Designing a minibinder against a PTS EIIB type-3 domain

The target was a PTS EIIB type-3 domain-containing protein from Coriobacteriaceae, of which this sequence may represent one domain.

Target sequence: MKWMLCCFAGMTTSILGAKLEEEARGRGLDVEVKVFPIAEAESAMDGMQAILLGPHVKYMAEELAKTAGDIPIYIIPPQDFGMMNTKKIVDAVLEAIG

Starting binder, a 70-residue minibinder: GPEAVELESTDPDDPDGNVHSIFLFRDDDGRIGAFASVVRPETLEAEAVPEEDYTPVQRALYDRALAELQ

The two are predicted to dock like this:
């Protein structure tokens, strides 16, 4: 599976992406987390199974939904983002995928 | 809903070149939450910094992020 992660540019976003992959792998799931700037999300979402938005780009969720089709958009709660609570984030994304 | 700001800075006095990160957000009650980290750029490892341990660099980042959150 491929998941898009959009946040502000920064080292913490890349770290969160890697930790989400590690959590999924620990569950036996083959997940690649692809980090993109929010400005590239619409052009890069094709082939993704989920779109994860950091809380700082939450305002883009409605606009992205217009082009996402059936791809679920999950807005990471601020406390889970700040704590890098990858177990809870992976649980929520898998639930959104169904 | 919550608004959020993330800022990063280096400390010129830090010989290891660590990156200081602050993430501030406004919750649904209007209260401010904060997460601070120190990131080692060579390993991309982040360690959480509790508020009682903020350095002057981290305090300055907090103040800047708070001003943007307005």
């Amino acid at each position: 599976m491929k998941w898009m992660l959009c946040c502000f540019a920064g080292m913490t976003t890349s770290i969160l992406g890697a930790k989400l992959e590690e959590e999924a792998r620990g569950r036996g799931l083959d997940v690649e987390v692809k980090v993109f700037p929010i400005a590239e999300a619409e052009s890069a979402m094709d082939g993704m199974q989920a779109i994860l938005l950091g809380p700082h780009v939450k305002y883009m969720a409605e606009e992205l939904a217009k082009t996402a089709g059936d791809i679920p958009i999950y807005i990471i709660p601020p406390q889970d983002f700040g704590m890098m609570n990858t177990k809870k984030i992976v649980d929520a994304v898998l639930e959104a995928i169904g | 809903g919550p608004e959020a700001v993330e800022l990063e800075s280096t400390d010129p006095d830090d010989p290891d070149g660590n990156v200081h990160s602050i993430f501030l957000f406004r919750d649904d009650d209007g209260r401010i939450g904060a997460f601070a980290s120190v990131v080692r750029p060579e390993t991309l490892e982040a360690e959480a910094v509790p508020e009682e341990d903020y350095t002057p660099v981290q305090r300055a980042l907090y103040d800047r992020a708070l001003a943007e959150l307005q």

The site comprised the target's helical residues M11, T12, I15, P78, Q79, F81, G82 and M83, together with loop residues F8, G10, P55 and H56. The binder faced it with side chains from four strands. All structures and effects on binding described here were computed, not measured in a laboratory.

Design 1. The binder's third strand was changed from F to T at position 35, where the phenylalanine had rested against the target's Q79, G82 and M83. The design ranked far worse than the start, which remained the running best. The binder could not be placed with confidence. Glycine leaves room on a helix surface for a flat ring, and threonine was probably too short to cover that area.

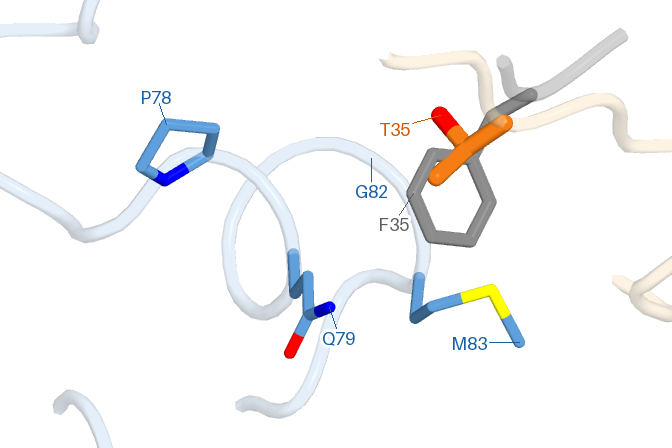
F to T at position 35 near the target's Q79, G82 and M83, with the old side chain gray, the new one orange and target residues blue. Only one of the repeated predictions is pictured each time, with dashes for its possible hydrogen bonds; the description keeps to bonds found in a majority of the models.

Design 2. Two mutations came together: F to L at position 23 and P to G at position 41. On the second strand, F23 had spanned the target's P55, H56, P78, F81 and G82, while P41, in a loop, had only grazed the target's M11. The pair was expected to hurt binding greatly, and no reliable pose emerged. Losing the central ring or loosening the loop could each have been responsible.

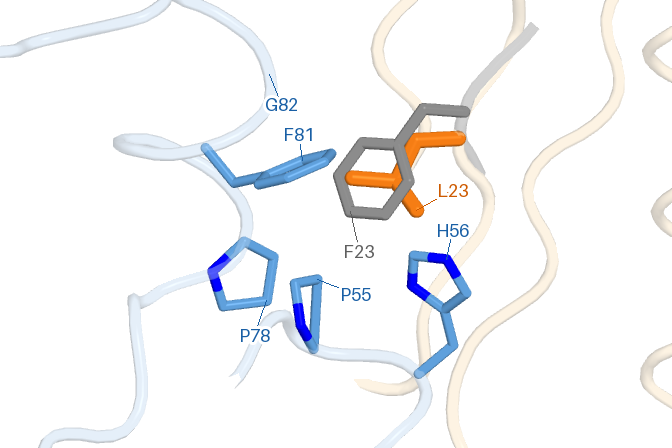
F to L at position 23, with the target's P55, H56, P78, F81 and G82.

Design 3. This design combined E to R at position 8 with L to F at position 44. The glutamate, on the first strand, had touched the target's G10 and hydrogen-bonded to the backbone of M11; the leucine, on the fourth, had lain against the target's I15. It ranked far worse, with its placement uncertain. Arginine cannot accept hydrogen bonds from backbone amides as glutamate can, though the bulkier residue at 44 may also have interfered.

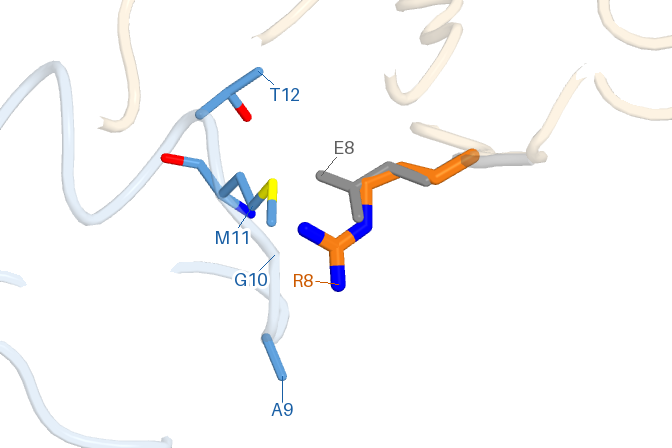
E to R at position 8, overlaid on the earlier pose beside the target's G10, M11 and T12.

Design 4. The mutation was A to Q at position 4, a first-strand residue that had sat against the target's P55 and H56. It was expected to hurt badly. No dependable pose was found, and a likely explanation is that this close approach left little room for a longer side chain.

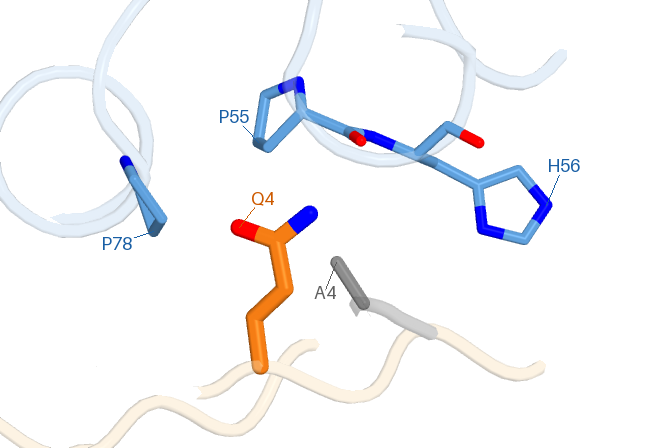
A to Q at position 4, near the target's P55, H56 and P78.

Design 5. The first strand was changed from E to S at position 6. The glutamate had hydrogen-bonded to the target's T12 and H56 and touched F81. This design ranked better and became the running best. Serine kept a hydrogen bond to H56 and nestled against that residue and the target's F8, while the binder's E8 gained a hydrogen bond to T12. The shorter side chain may have let the strand settle, with E8 taking over T12.

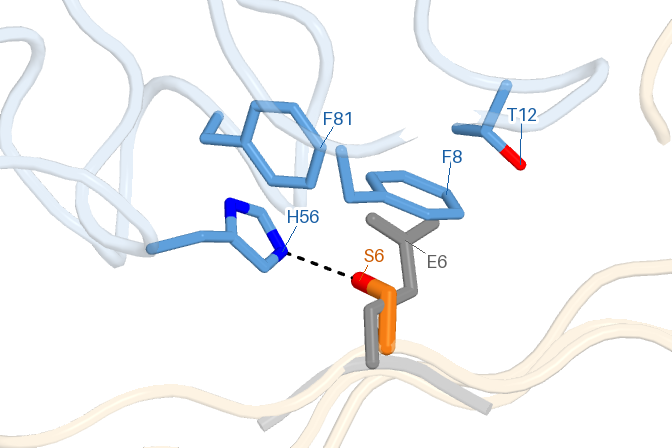
E to S at position 6, among the target's F8, T12, H56 and F81.

Design 6. Next came S to Y at position 6, replacing the serine that touched the target's F8 and hydrogen-bonded to H56. The result ranked far worse than the running best. Tyrosine contacted F8 and bonded to T12, but lost H56. The binder's E8 also lost its packing against the target's F8 and M11 and its bond to the T12 backbone, suggesting that the large ring disturbed its neighbor.

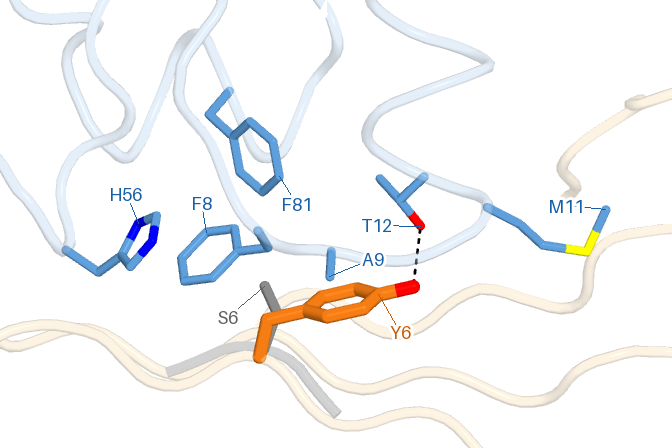
S to Y at position 6, with the target's F8, M11, T12 and H56.

Design 7. F to N at position 35 was paired with L to G at position 44. The old residues had covered the target's Q79, G82 and M83, and its I15, respectively. Together the mutations were expected to hurt greatly, and the binder had no well-defined placement. Both removed nonpolar surface, so either could have contributed.

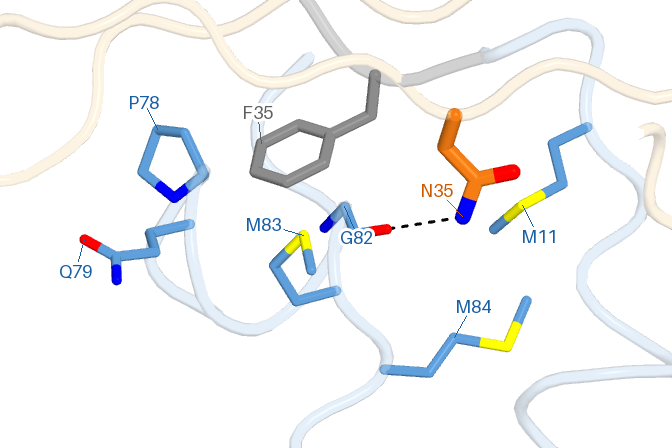
F to N at position 35, near the target's Q79, G82 and M83.

Design 8. The mutations were E to Q at position 8 and F to L at position 35. In the running best, the glutamate lay against the target's F8, G10 and M11 and hydrogen-bonded to the M11 and T12 backbone and the T12 side chain. The phenylalanine covered the target's Q79, G82 and M83. The design ranked far worse and gave no trustworthy pose. Both substitutions were conservative, hinting that the charge, the ring or both mattered.

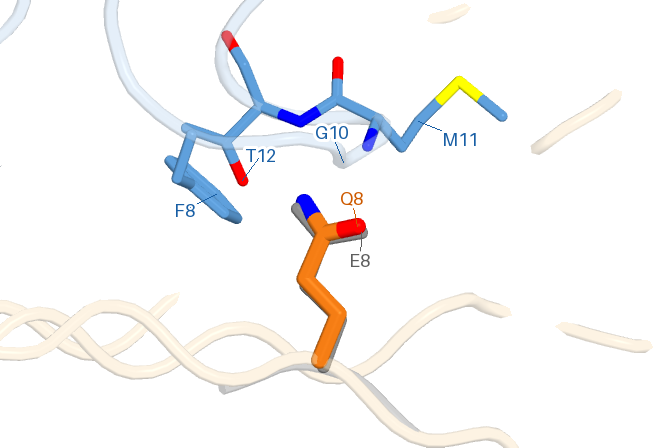
E to Q at position 8, overlaid on the earlier pose beside the target's F8, G10, M11 and T12.

Design 9. The same sites received E to L at position 8 and F to K at position 35, replacing the hydrogen-bond partner of the target's M11 and T12 and the ring over G82. A large loss of binding was expected, and the pose was again unresolved. Leucine's side chain cannot hydrogen-bond and lysine offers no flat face, but their effects could not be separated here.

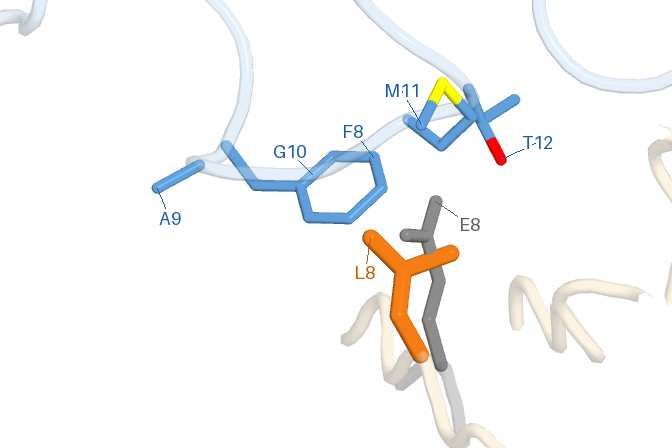
E to L at position 8, overlaid on the earlier pose near the target's G10, M11 and T12.

Design 10. The third strand carried F to S at position 35 and V to Y at position 39. The phenylalanine had contacted the target's Q79, G82 and M83, and the valine its M11 and I15. This combination ranked far worse, without a convincing placement. Serine may have left one patch bare, and tyrosine may have crowded the other.

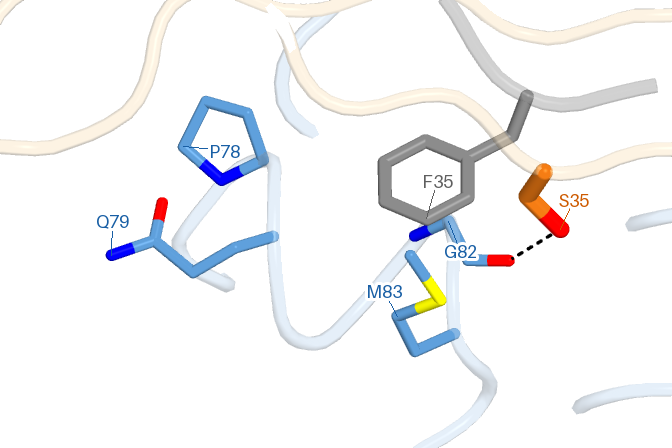
F to S at position 35, with the target's P78, Q79, G82 and M83.

Design 11. E to L at position 8 was made alone, replacing the glutamate bonded to the target's M11 and T12. It was expected to hurt severely. Leucine only brushed those residues, and the side-chain hydrogen bonds were gone. Backbone amides near the start of a helix often favor a negatively charged acceptor, which probably explains why a nonpolar residue could not stand in.

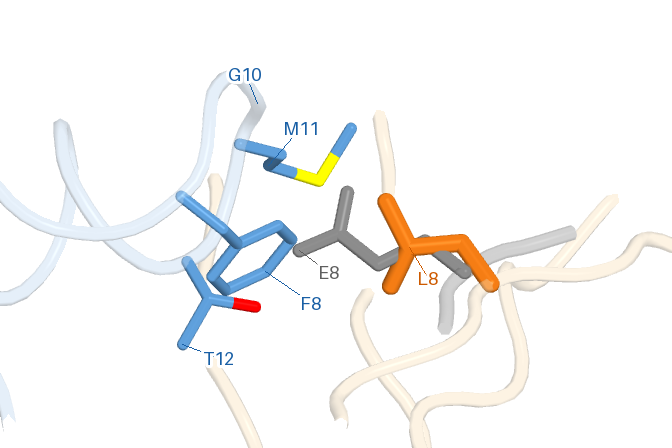
E to L at position 8, beside the target's F8, G10, M11 and T12.

Design 12. S to A at position 6 removed the hydroxyl from a residue that touched the target's F8 and bonded to H56. The design ranked worse, though by less than the tyrosine variant. Alanine kept only the F8 contact. The binder's E8 lost touch with the target's F8, and the binder's F23 traded H56 for F8. Small size alone seemed insufficient without the bond to H56.

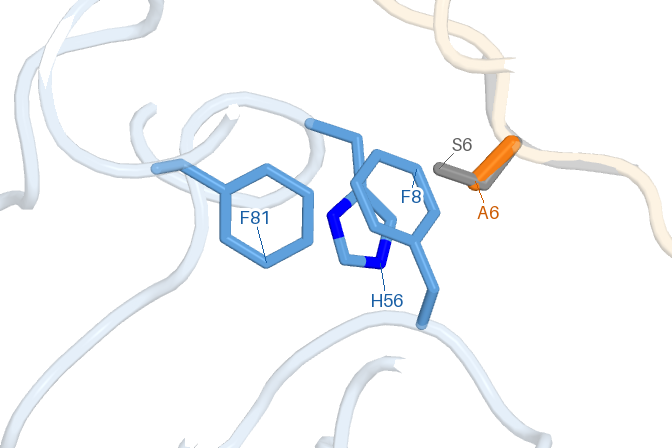
S to A at position 6, with the target's F8, H56 and F81.

Design 13. The only mutation was F to R at position 35, over the target's Q79, G82 and M83. It ranked far worse, and the binder's position was uncertain. Arginine is large and has a flat tip, so this result and the threonine one suggested a need for a broad nonpolar surface rather than bulk alone.

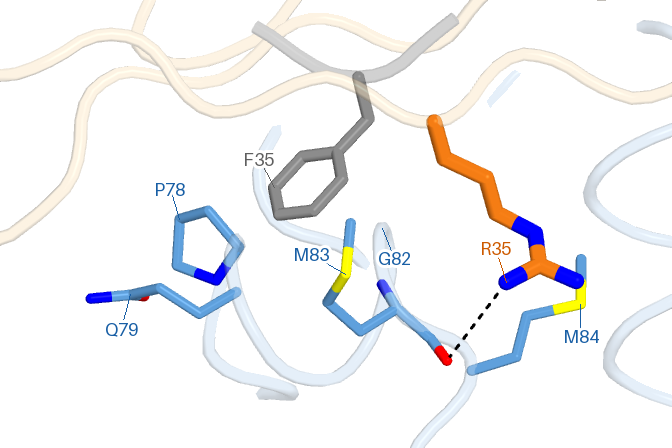
F to R at position 35, near the target's Q79, G82, M83 and M84.

Design 14. This design had A to I at position 4, where alanine in the running best touched the target's P55. The mutation was expected to hurt considerably. Isoleucine reached both P55 and H56, so the contacts alone did not explain the loss. As with glutamine, the extra volume may have been hard to accommodate.

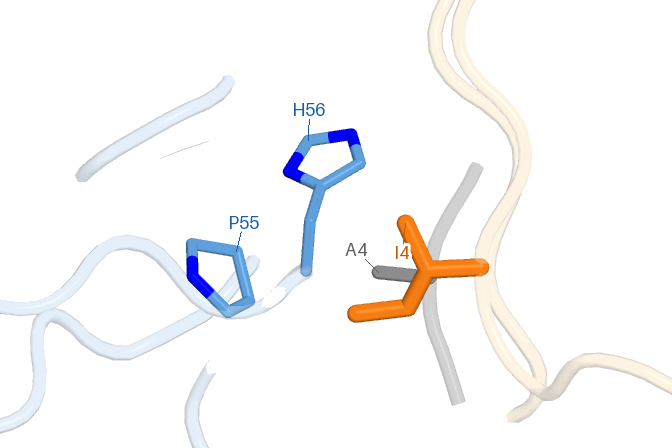
A to I at position 4, beside the target's P55 and H56.

Design 15. L to V at position 7 accompanied V to I at position 39. The leucine had no persistent target contact, and the valine lay against the target's M11 and I15. The pair was expected to help, and the design became the running best. V7 likewise made no lasting contact, while I39 kept the same partners. Isoleucine may have filled that nonpolar patch better, or valine, which favors strands, may have steadied the first strand; neither was tested alone.

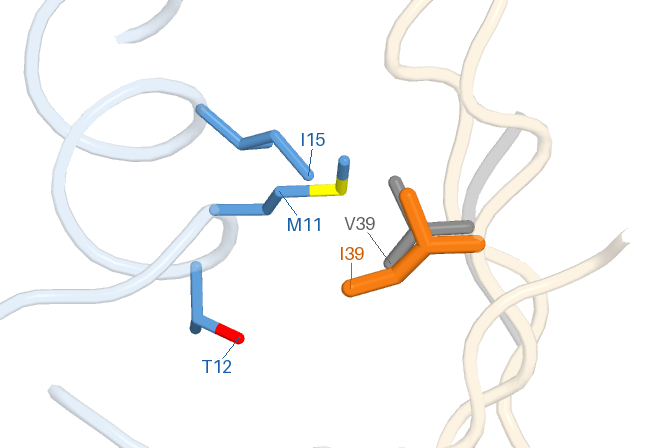
V to I at position 39, with the target's M11, T12 and I15.

Design 16. A to Y at position 4 was combined with S to A at position 21. The alanine had touched the target's P55, and the serine, on the second strand, had hydrogen-bonded to the target's T12. The design ranked far worse than the new running best and yielded no reliable pose. Crowding at 4 fitted the earlier results, but the missing hydroxyl at 21 may also have mattered.

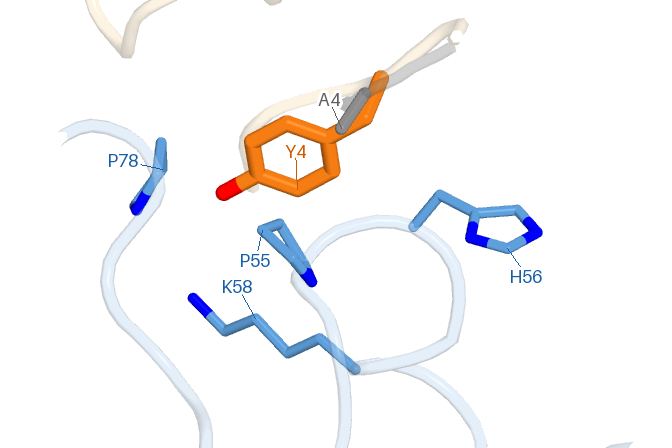
A to Y at position 4, near the target's P55, H56, K58 and P78.

Design 17. S to E at position 6 restored the starting residue, alongside L to G at position 44. The serine had touched the target's F8 and bonded to H56, and the leucine had covered the target's I15. These mutations were expected to hurt greatly. Glutamate touched F8 and bonded to T12 and H56, and the binder's E3 gained a salt bridge to the target's K58. However, the binder's S21 lost its bond to T12, and G44 scarcely reached I15. The new polar contacts apparently did not compensate, and either mutation could have contributed.

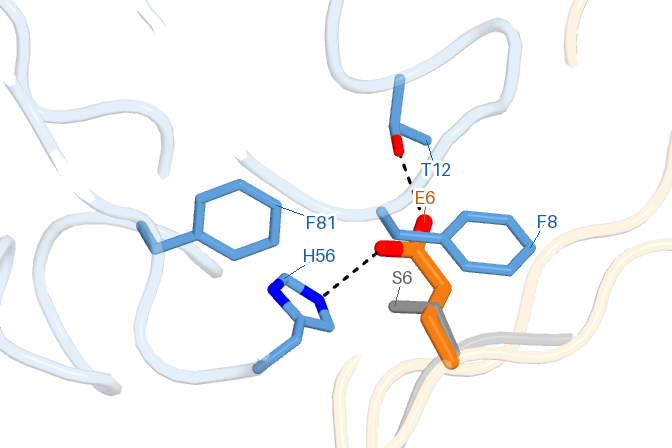
S to E at position 6, among the target's F8, T12, H56 and F81.

Design 18. The mutations were F to L at position 23 and I to V at position 39. The phenylalanine had spanned the target's P55, H56, P78, F81 and G82, and the isoleucine its M11 and I15. The design ranked far worse. L23 no longer reached G82, and V39 traded M11 for the target's M84. The binder's F25 lost Q79, its F35 gained P78, and its L44 picked up the target's A18 and K19, suggesting a shifted pose. Valine at 39 had been tolerated earlier, making the lost ring the likelier cause, though it was not isolated.

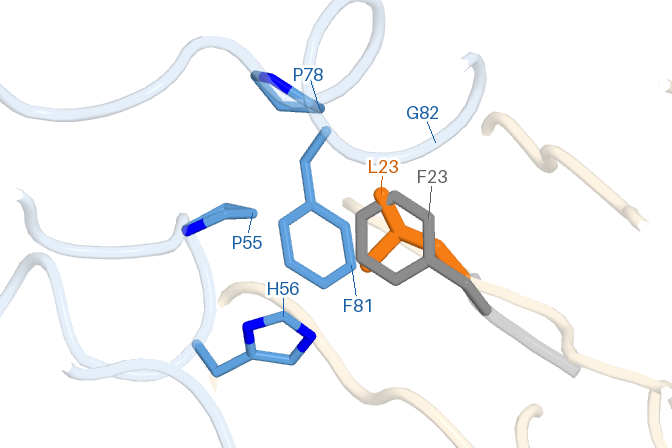
F to L at position 23, with the target's P55, H56, P78, F81 and G82.

The best overall was design 15, carrying E to S at position 6, L to V at position 7 and V to I at position 39. It ranked far better than the start, and its interface was predicted with confidence.

Final sequence: GPEAVSVESTDPDDPDGNVHSIFLFRDDDGRIGAFASVIRPETLEAEAVPEEDYTPVQRALYDRALAELQ

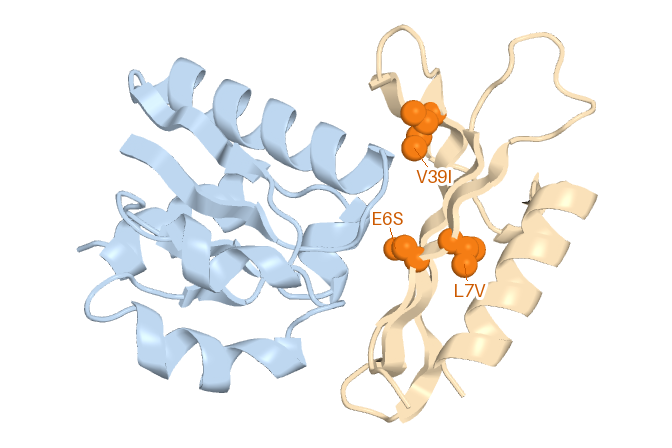
The whole final complex, with the target pale blue, the binder pale orange and side chains that differ from the start as orange spheres.

The predictions favored a binder with a polar center flanked by nonpolar patches. At the center, they favored glutamate at binder position 8 to accept hydrogen bonds from the target's M11 and T12, and a small hydroxyl side chain at 6 to bond with H56. The binder's S21 also bonded to T12, though it was never changed alone.

On one flank, the binder's F23, F25 and F35 covered the target's surface from P78 to M83, with F23 also reaching P55 and H56. The evidence for phenylalanine was firmest at 35, came only from paired mutations at 23, and was untested at 25. On the other flank, the binder's V19, I39, P41 and L44 covered the target's M11 and I15, where medium-sized aliphatic side chains appeared suitable. The predictions argued against anything larger than alanine at 4, a bulky residue at 6, loss of the carboxylate at 8, and polar or charged replacements at 35.